The starting design is an antibody Fv modelled against a cupin domain-containing protein from a candidate division WOR-3 bacterium. Its CDR-H3 lies along a target strand and the loop leading into it, with CDR-H1 and the light chain on the flanks. All structures and binding changes here come from computer prediction, and none is a laboratory measurement.

Target sequence: MKIKKIEEVKPEIPQMPGTKNVTIQWLFTKNDGAPHYAMRLFTIKPGGEIPVHSHTDMEHEILIIEGEAMMKDGISEVLVKRGDALLILPNEKHGFTNNSNIPFRFICVIPLLK

Starting design: VH: QVQLQESGPGLVKPSETLSLTCTVSGGSFSSGYFYLGWIRQPPGKGLEWIGSITTTGRTNYNPSLKSRVTISVDTSKNQFSLKMNSMTAADTAVYYCARSGVEKIYRGTYRRNLNFSYWGQGTLVTVSS VL: QSALTQPPSVSGAPGQRVAISCTGSSADPGSGNYIHWYQQLPRTAPKLLIYGNKYRPSGVPDRFSGSQSGTSASLVITGLQPEDEADYFCQSYDVNTKHWVFGTGTKVTVL

Modelled complex:
Amino acid sequence: MKIKKIEEVKPEIPQMPGTKNVTIQWLFTKNDGAPHYAMRLFTIKPGGEIPVHSHTDMEHEILIIEGEAMMKDGISEVLVKRGDALLILPNEKHGFTNNSNIPFRFICVIPLLK
Amino acid sequence: QVQLQESGPGLVKPSETLSLTCTVSGGSFSSGYFYLGWIRQPPGKGLEWIGSITTTGRTNYNPSLKSRVTISVDTSKNQFSLKMNSMTAADTAVYYCARSGVEKIYRGTYRRNLNFSYWGQGTLVTVSS
Amino acid sequence: QSALTQPPSVSGAPGQRVAISCTGSSADPGSGNYIHWYQQLPRTAPKLLIYGNKYRPSGVPDRFSGSQSGTSASLVITGLQPEDEADYFCQSYDVNTKHWVFGTGTKVTVL
Repeated sequence: MKIKKIEEVKPEIPQMPGTKNVTIQWLFTKNDGAPHYAMRLFTIKPGGEIPVHSHTDMEHEILIIEGEAMMKDGISEVLVKRGDALLILPNEKHGFTNNSNIPFRFICVIPLLK
Repeated sequence: QVQLQESGPGLVKPSETLSLTCTVSGGSFSSGYFYLGWIRQPPGKGLEWIGSITTTGRTNYNPSLKSRVTISVDTSKNQFSLKMNSMTAADTAVYYCARSGVEKIYRGTYRRNLNFSYWGQGTLVTVSS
Repeated sequence: QSALTQPPSVSGAPGQRVAISCTGSSADPGSGNYIHWYQQLPRTAPKLLIYGNKYRPSGVPDRFSGSQSGTSASLVITGLQPEDEADYFCQSYDVNTKHWVFGTGTKVTVL
């Protein structure tokens, strides 16, 4: 069993292009011995953005743990906030914009492919 | 039940400022999460987006008009407005206000659409000396 | 900027099929932006007809349909009726610039 305090996990800049004021923390992944899923923590600072994008081969299971942001899918937008859970299926477009004055943070679980 | 009504002068002199107001009924701005827009149509021509504003006051403008356009919202009156400076004959058009659609997801949470579901009847603005 | 091009006009006899294209000059439909369609009857405001490329709002007859492929979107009217004589506009929302873009418009004439 592994236990981590999120404040001790080093934030990184996401590799995905076009993010603005966004960090990712890899809480558990294959390098920790997780066989099936990676758990990640995203933080979007005020004014930050994850641009609209999609993935062909994985879903995202998301829990909002702090703040609020505009979730965008290209047809509509919805304000999501602490306590909201999101399921984003393969090929579904999604992005987030933090128009608020506080950090927006969410846990994102993805499958480990291959 | 959502209705929009443009109001303002039908005649503007060249170089003067157009000022229009849109009154929206059938839904509150303070409880809504939608886009409000101004769109114009010169006689016999197509639709041109002027700009948009959210109920929280964030604006975006057509780049070709941005230098002379201001859009504002008054949530207490369920109104939003357009000011366009330096009017010329080329600005003669029917001016529409419009609002995006909204769908309730659960109590207190709404999805706003990236299209205009509700339109005012339009008001003709003529720029003439 | 208007980046969505439509044919200026199309025509058909009652009962026929007509199609209206909407093509982005910067690949707006092909960049993942969705296309919405509006019908504007003479001397009236536009009315939302199709949204998200293919979905019909309540009250829109199923003879109106939409699709998207590559950099182009299409509105199809089957079983053309005299009341379908109107102007039709496509529209997108550019997720990068946050701009609302209308197409150039197509007049449908029923012969």

Binder residues carry H: for the heavy chain or L: for the light chain, target residues have no prefix, and numbering is sequential along each chain. In CDR-H3, H:Arg112 and H:Leu114 form backbone hydrogen bonds with Glu77 and Ile75, and H:Arg112 also makes a salt bridge to Glu77. H:Arg111 hydrogen-bonds to Ser76, H:Tyr106 to Asp84 and H:Tyr35 to Glu77, while H:Tyr33 rests on Met70 and Leu79. L:Tyr34 covers Gly74, Ile75 and Lys93, and L:Val95 meets Val52. Each variant is built on and compared with the template, the best design up to that point.

Can you tell whether H:N113T with L:V95L compromises binding? It doesn't; the pair is predicted to strengthen it and becomes the template. In CDR-H3, threonine only grazes Ile75 and Ser76, as asparagine did. In CDR-L3, leucine keeps the contact with Val52 and also reaches Gly74. A longer nonpolar side chain may fit better between these target loop residues, but neither mutation is tested alone.

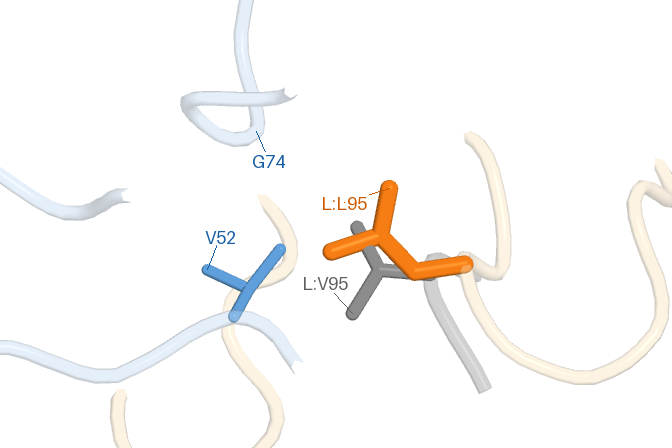
L:V95L beside target Val52 and Gly74, with the old side chain in gray, the new one in orange and target residues in blue. The close-ups each come from a single predicted structure, whose polar contacts are dashed; only those that persist from model to model count as bonds in the text.

Would L:L95W hurt how this binder sticks to the target? Yes, it is predicted to hurt, so leucine stays. Tryptophan still touches Gly74 but trades Val52 for Lys72, and H:Leu114 loses its own contact with Gly74. The broad, rigid ring seems too bulky for a spot that accommodates valine or leucine.

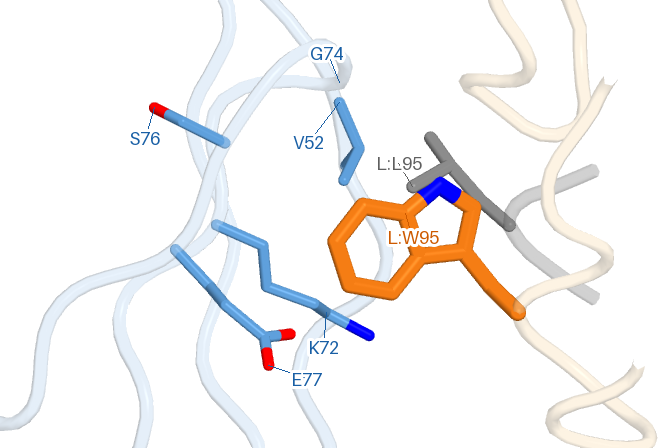
L:L95W with target Val52, Lys72 and Gly74.

Would H:L114N with L:G52Q be likely to compromise the binder's hold? Yes, the predicted hold is far weaker, and the variant is dropped. In the template, H:Leu114 lies across Gly74 through Glu77, and L:Gly52 in CDR-L2 just brushes Ile75. The variant cannot be placed reliably on the target, so its contacts are unknown. Losing a central hydrophobic side chain could be responsible, as could adding bulk where glycine had none.

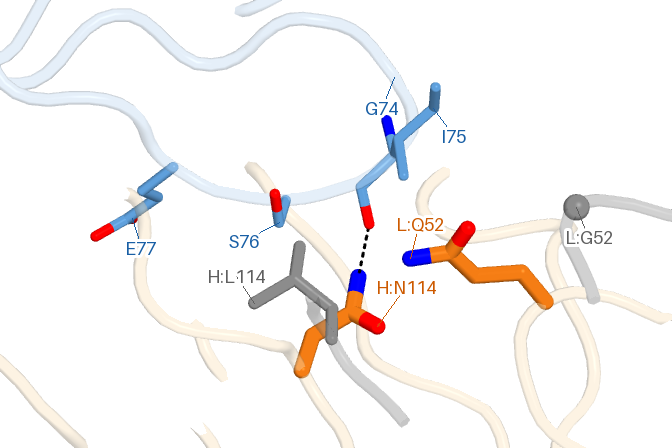
H:L114N and L:G52Q with target Gly74, Ile75, Ser76 and Glu77.

Does H:R111Y leave binding unchanged? No, predicted binding falls sharply, and arginine is retained. H:Arg111 lies against Ser76 and hydrogen-bonds to it, whereas the tyrosine variant yields no trustworthy arrangement of the complex. Since this mutation comes alone, the loss belongs to it. A stiff, neutral ring probably cannot replace arginine's flexible reach and positive charge near this acidic stretch of the target.

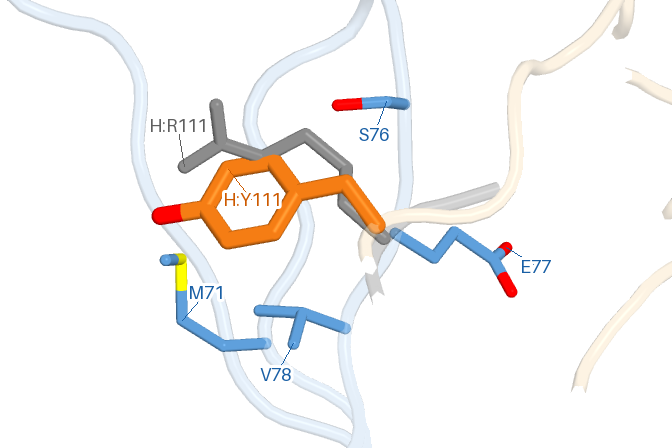
H:R111Y with target Ser76, Glu77 and Val78.

What is the binding verdict on H:R112Y with L:G52L? Strongly unfavorable: predicted binding is much weaker, and the template stands. The pair removes the charge that H:Arg112 offers Glu77 and again puts a side chain on L:Gly52, near Ile75. No dependable pose emerges. The glycine has now been replaced in two poor variants, which makes it a suspect, although tyrosine may also fit badly beside Glu77.

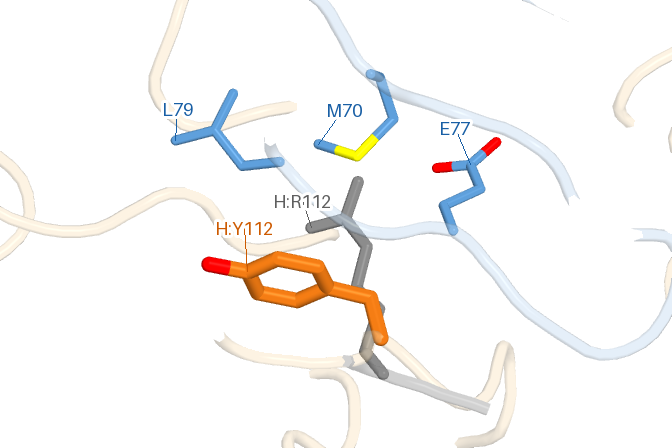
H:R112Y with target Met70, Glu77 and Leu79.

Does H:L114Y with L:K98H reduce the binder's affinity? No, predicted affinity rises, and this becomes the template. H:Tyr114 preserves leucine's coverage of Gly74 through Glu77 and the backbone bond to Ile75, and it adds a hydrogen bond to Glu77. In CDR-L3, histidine lightly touches Lys72, where lysine had no stable contact. H:Arg112 also settles against Glu77, while L:Leu95 lets go of Gly74. Tyrosine plausibly suits the site by combining a packing surface with a polar tip, though removing a positive charge near Lys72 may help too.

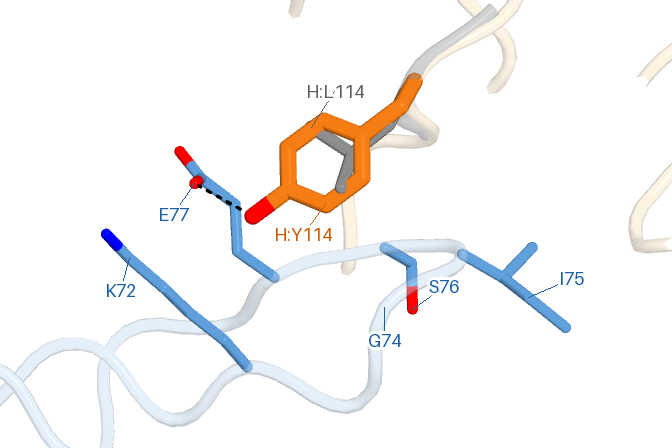
H:L114Y with target Gly74, Ile75, Ser76 and Glu77.

Can you tell whether H:Y110N with L:Y51V compromises binding? Yes, binding is predicted to suffer, and both tyrosines are kept. H:Tyr110 in CDR-H3 skims Glu77 and Val78, and asparagine does likewise while also grazing Leu79. The framework residue L:Tyr51 has a faint contact with Ile75 that valine lacks. Elsewhere, H:Tyr106 stops resting against Asp84. One or both rings may support the shape of CDR-H3 more than they grip the target.

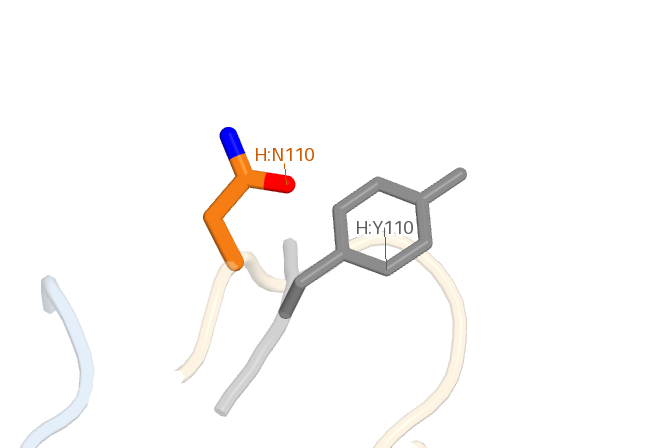
H:Y110N, with no target residue close enough to be drawn.

Would H:G108V hurt how the binder sticks? Yes, the prediction is weaker binding, so glycine remains. This CDR-H3 glycine only brushes Lys81, and valine makes no lasting contact. The more telling change is at H:Tyr106, which loses both its hydrogen bond and its packing with Asp84. Glycine allows backbone angles that a branched residue resists, so it may be shaping the turn that presents the tyrosine.

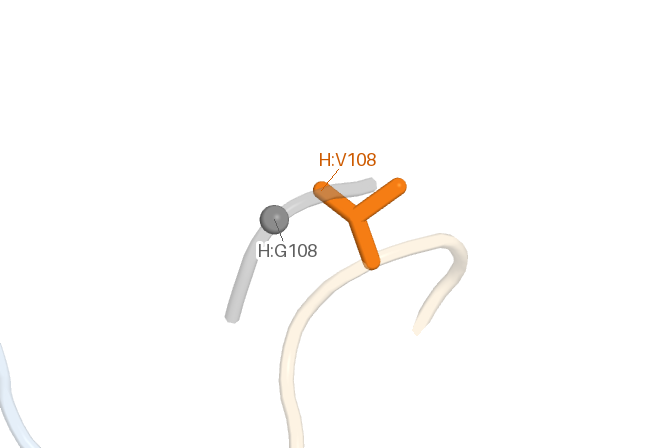
H:G108V, with no target residue near enough to appear.

Would H:Y33R with H:R112I be likely to compromise the hold? Unlikely; the predicted hold stays about the same, and the template is unchanged. In CDR-H1, arginine lies on Leu79 where tyrosine lay on Met70. H:Ile112 gives up the salt bridge but keeps the backbone bond and packing with Glu77. H:Tyr106 loses Asp84, while new contacts join H:Arg58 to Asn99, H:Ile105 to Val78 and L:Leu95 to Gly74. These gains may offset the losses, and the salt bridge appears dispensable in this setting.

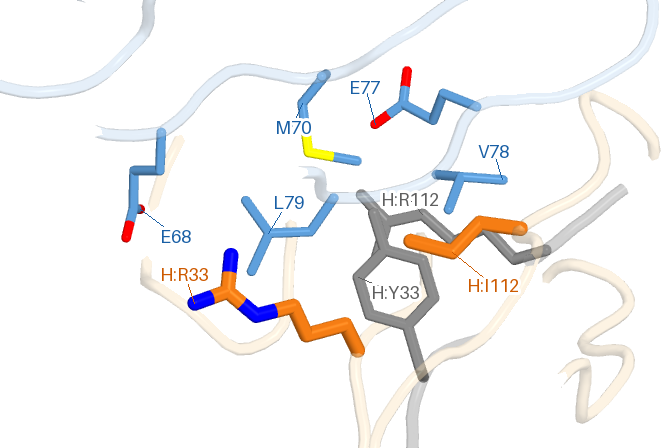
H:R112I and H:Y33R with target Met70, Glu77 and Leu79.

Does L:Y34P leave binding unchanged? No, predicted binding goes down, and the mutation is set aside. In CDR-L1, proline still meets Gly74 and Ile75 but cannot match tyrosine's reach to Lys93. A new contact between L:His36 and Ile75 does not make up the difference. The site seems to favor a ring long enough to span both target loops, and proline may also constrain the binder's backbone.

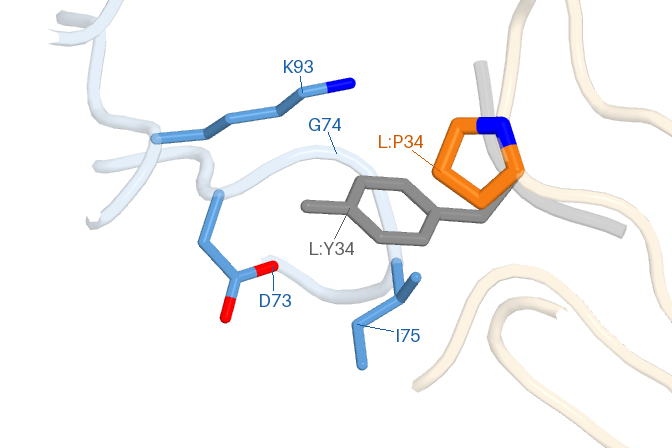
L:Y34P with target Gly74, Ile75 and Lys93.

What is the verdict on H:G108A? Unfavorable: binding is predicted to weaken, and the template keeps its glycine. Like valine, alanine loses the faint contact with Lys81, and H:Tyr106 no longer nestles against Asp84, though their hydrogen bond survives this time. That even a methyl group is costly supports the idea that the turn needs glycine's backbone freedom.

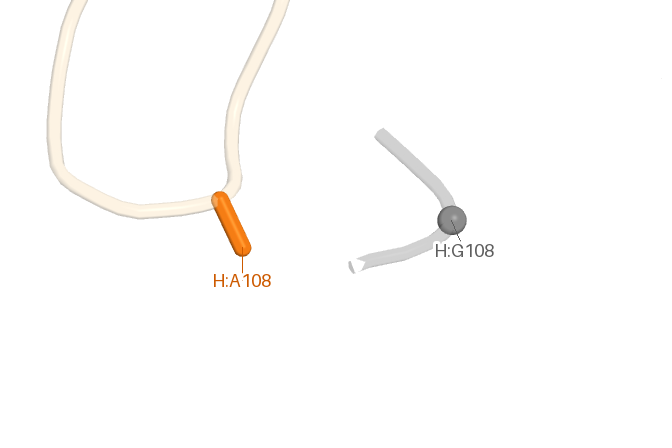
H:G108A, with the old binder laid onto the new pose and no target residue close enough to be drawn.

Does H:Y106N with H:R112K reduce affinity? Yes, predicted affinity drops steeply, and neither mutation is carried forward. H:Lys112 reproduces arginine's backbone bond, packing and salt bridge with Glu77, but H:Asn106 loses Asp84 altogether. Added contacts from H:Arg58 to Asn99 and H:Ile105 to Val78 do not rescue it. The shortened side chain at H:106 is the likelier cause, though it is not isolated. The H:Y33R and H:R112I variant also lost Asp84 at no clear cost, so that contact alone does not explain the drop.

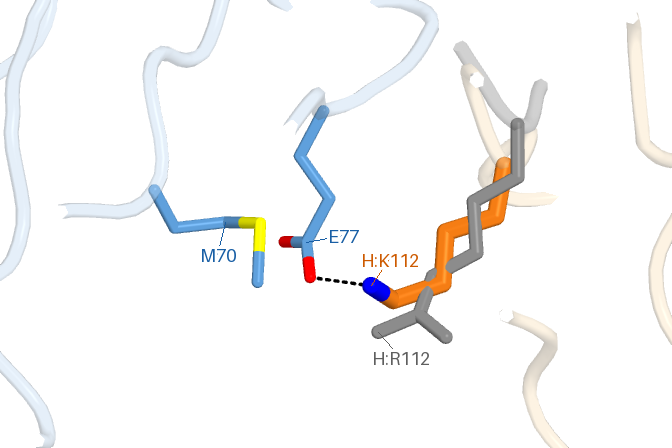
H:R112K with target Met70 and Glu77.

Can you tell whether L:Y34Q with L:G52V compromises binding? Yes, severely according to the prediction, and the variant is discarded. It removes the ring that covers Gly74, Ile75 and Lys93 and puts a branched side chain near Ile75. The resulting pose is too uncertain to read. Every variant that replaces L:Gly52 has fared this way, suggesting little room there, but each also changes an interface residue.

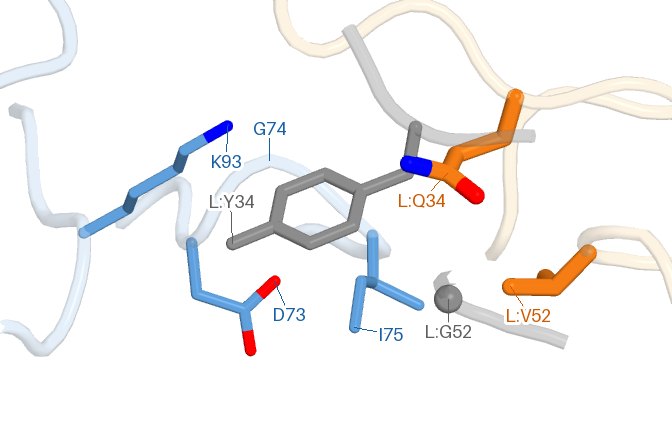
L:Y34Q and L:G52V with target Gly74, Ile75 and Lys93.

Would H:T113F hurt how the binder sticks? No, it is predicted to help, and it becomes the template. Threonine, like asparagine before it, only grazes Ile75 and Ser76, whereas phenylalanine presses against both. The gain belongs to this lone mutation, probably because the large nonpolar ring buries surface on Ile75 that the small polar residues leave uncovered.

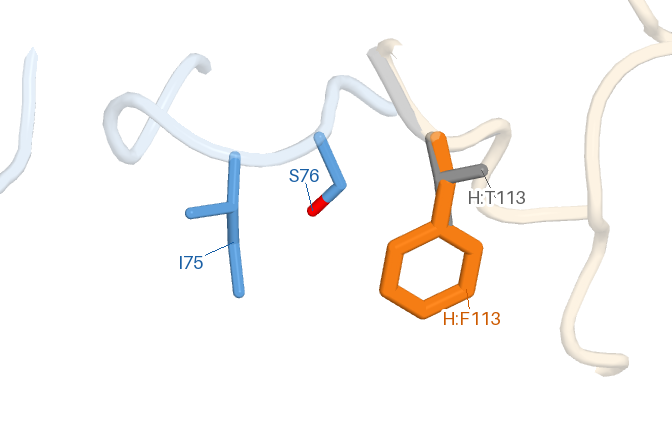
H:T113F with target Ile75 and Ser76.

Would H:R112I with H:N115F be likely to compromise the hold? Unlikely; the predicted hold is much the same, so the template stays. H:Ile112 retains only the backbone bond to Glu77, and neither asparagine nor phenylalanine at H:115 in CDR-H3 engages the target steadily. H:Tyr33 gains a hydrogen bond to Glu77, and L:Leu95 regains Gly74. Again the salt bridge seems replaceable, perhaps because neighboring tyrosines satisfy the glutamate.

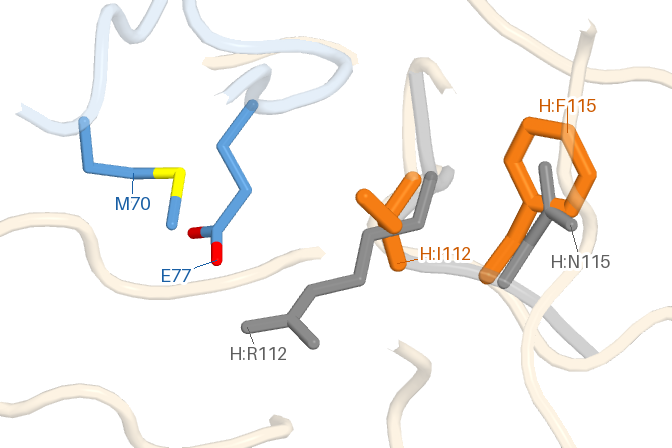
H:R112I and H:N115F with target Met70 and Glu77.

The best design overall is the H:T113F variant, which differs from the start by H:N113F, H:L114Y, L:V95L and L:K98H. It is predicted to bind far better than the starting design, with a confidently modelled interface in which H:Arg111 also forms a salt bridge to Asp73 and L:Asn33 hydrogen-bonds to Lys93.

Final design: VH: QVQLQESGPGLVKPSETLSLTCTVSGGSFSSGYFYLGWIRQPPGKGLEWIGSITTTGRTNYNPSLKSRVTISVDTSKNQFSLKMNSMTAADTAVYYCARSGVEKIYRGTYRRFYNFSYWGQGTLVTVSS VL: QSALTQPPSVSGAPGQRVAISCTGSSADPGSGNYIHWYQQLPRTAPKLLIYGNKYRPSGVPDRFSGSQSGTSASLVITGLQPEDEADYFCQSYDLNTHHWVFGTGTKVTVL

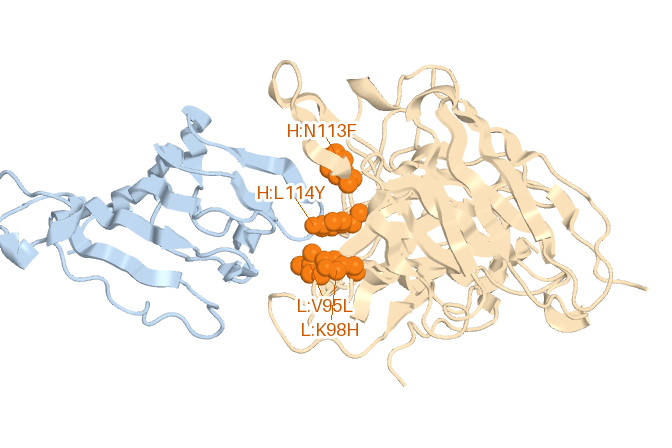
The whole final complex, with the target in pale blue, the binder in pale orange and side chains that differ from the start as orange spheres.

For this target, the predictions favor a CDR-H3 that pairs its backbone with Ile75 and Glu77 and covers the stretch from Asp73 to Glu77. That means arginine at H:111 for Ser76 and Asp73, a large nonpolar ring at H:113 over Ile75, and tyrosine at H:114 joining H:Tyr35 in bonding to Glu77. At H:112, the backbone bond seems to matter more than the charge, since isoleucine is tolerated in both pairings tried. On the flanks, the predictions favor tyrosine at H:106 for Asp84, tyrosine at L:34 reaching Lys93, and a medium aliphatic residue at L:95 against Val52. They disfavor tyrosine at H:111, tryptophan at L:95, proline at L:34 and even a small side chain at H:108. On the less direct evidence of paired mutations, it also looks safer to keep L:Gly52 and to avoid shrinking H:Tyr110, L:Tyr51 or the residue at H:114.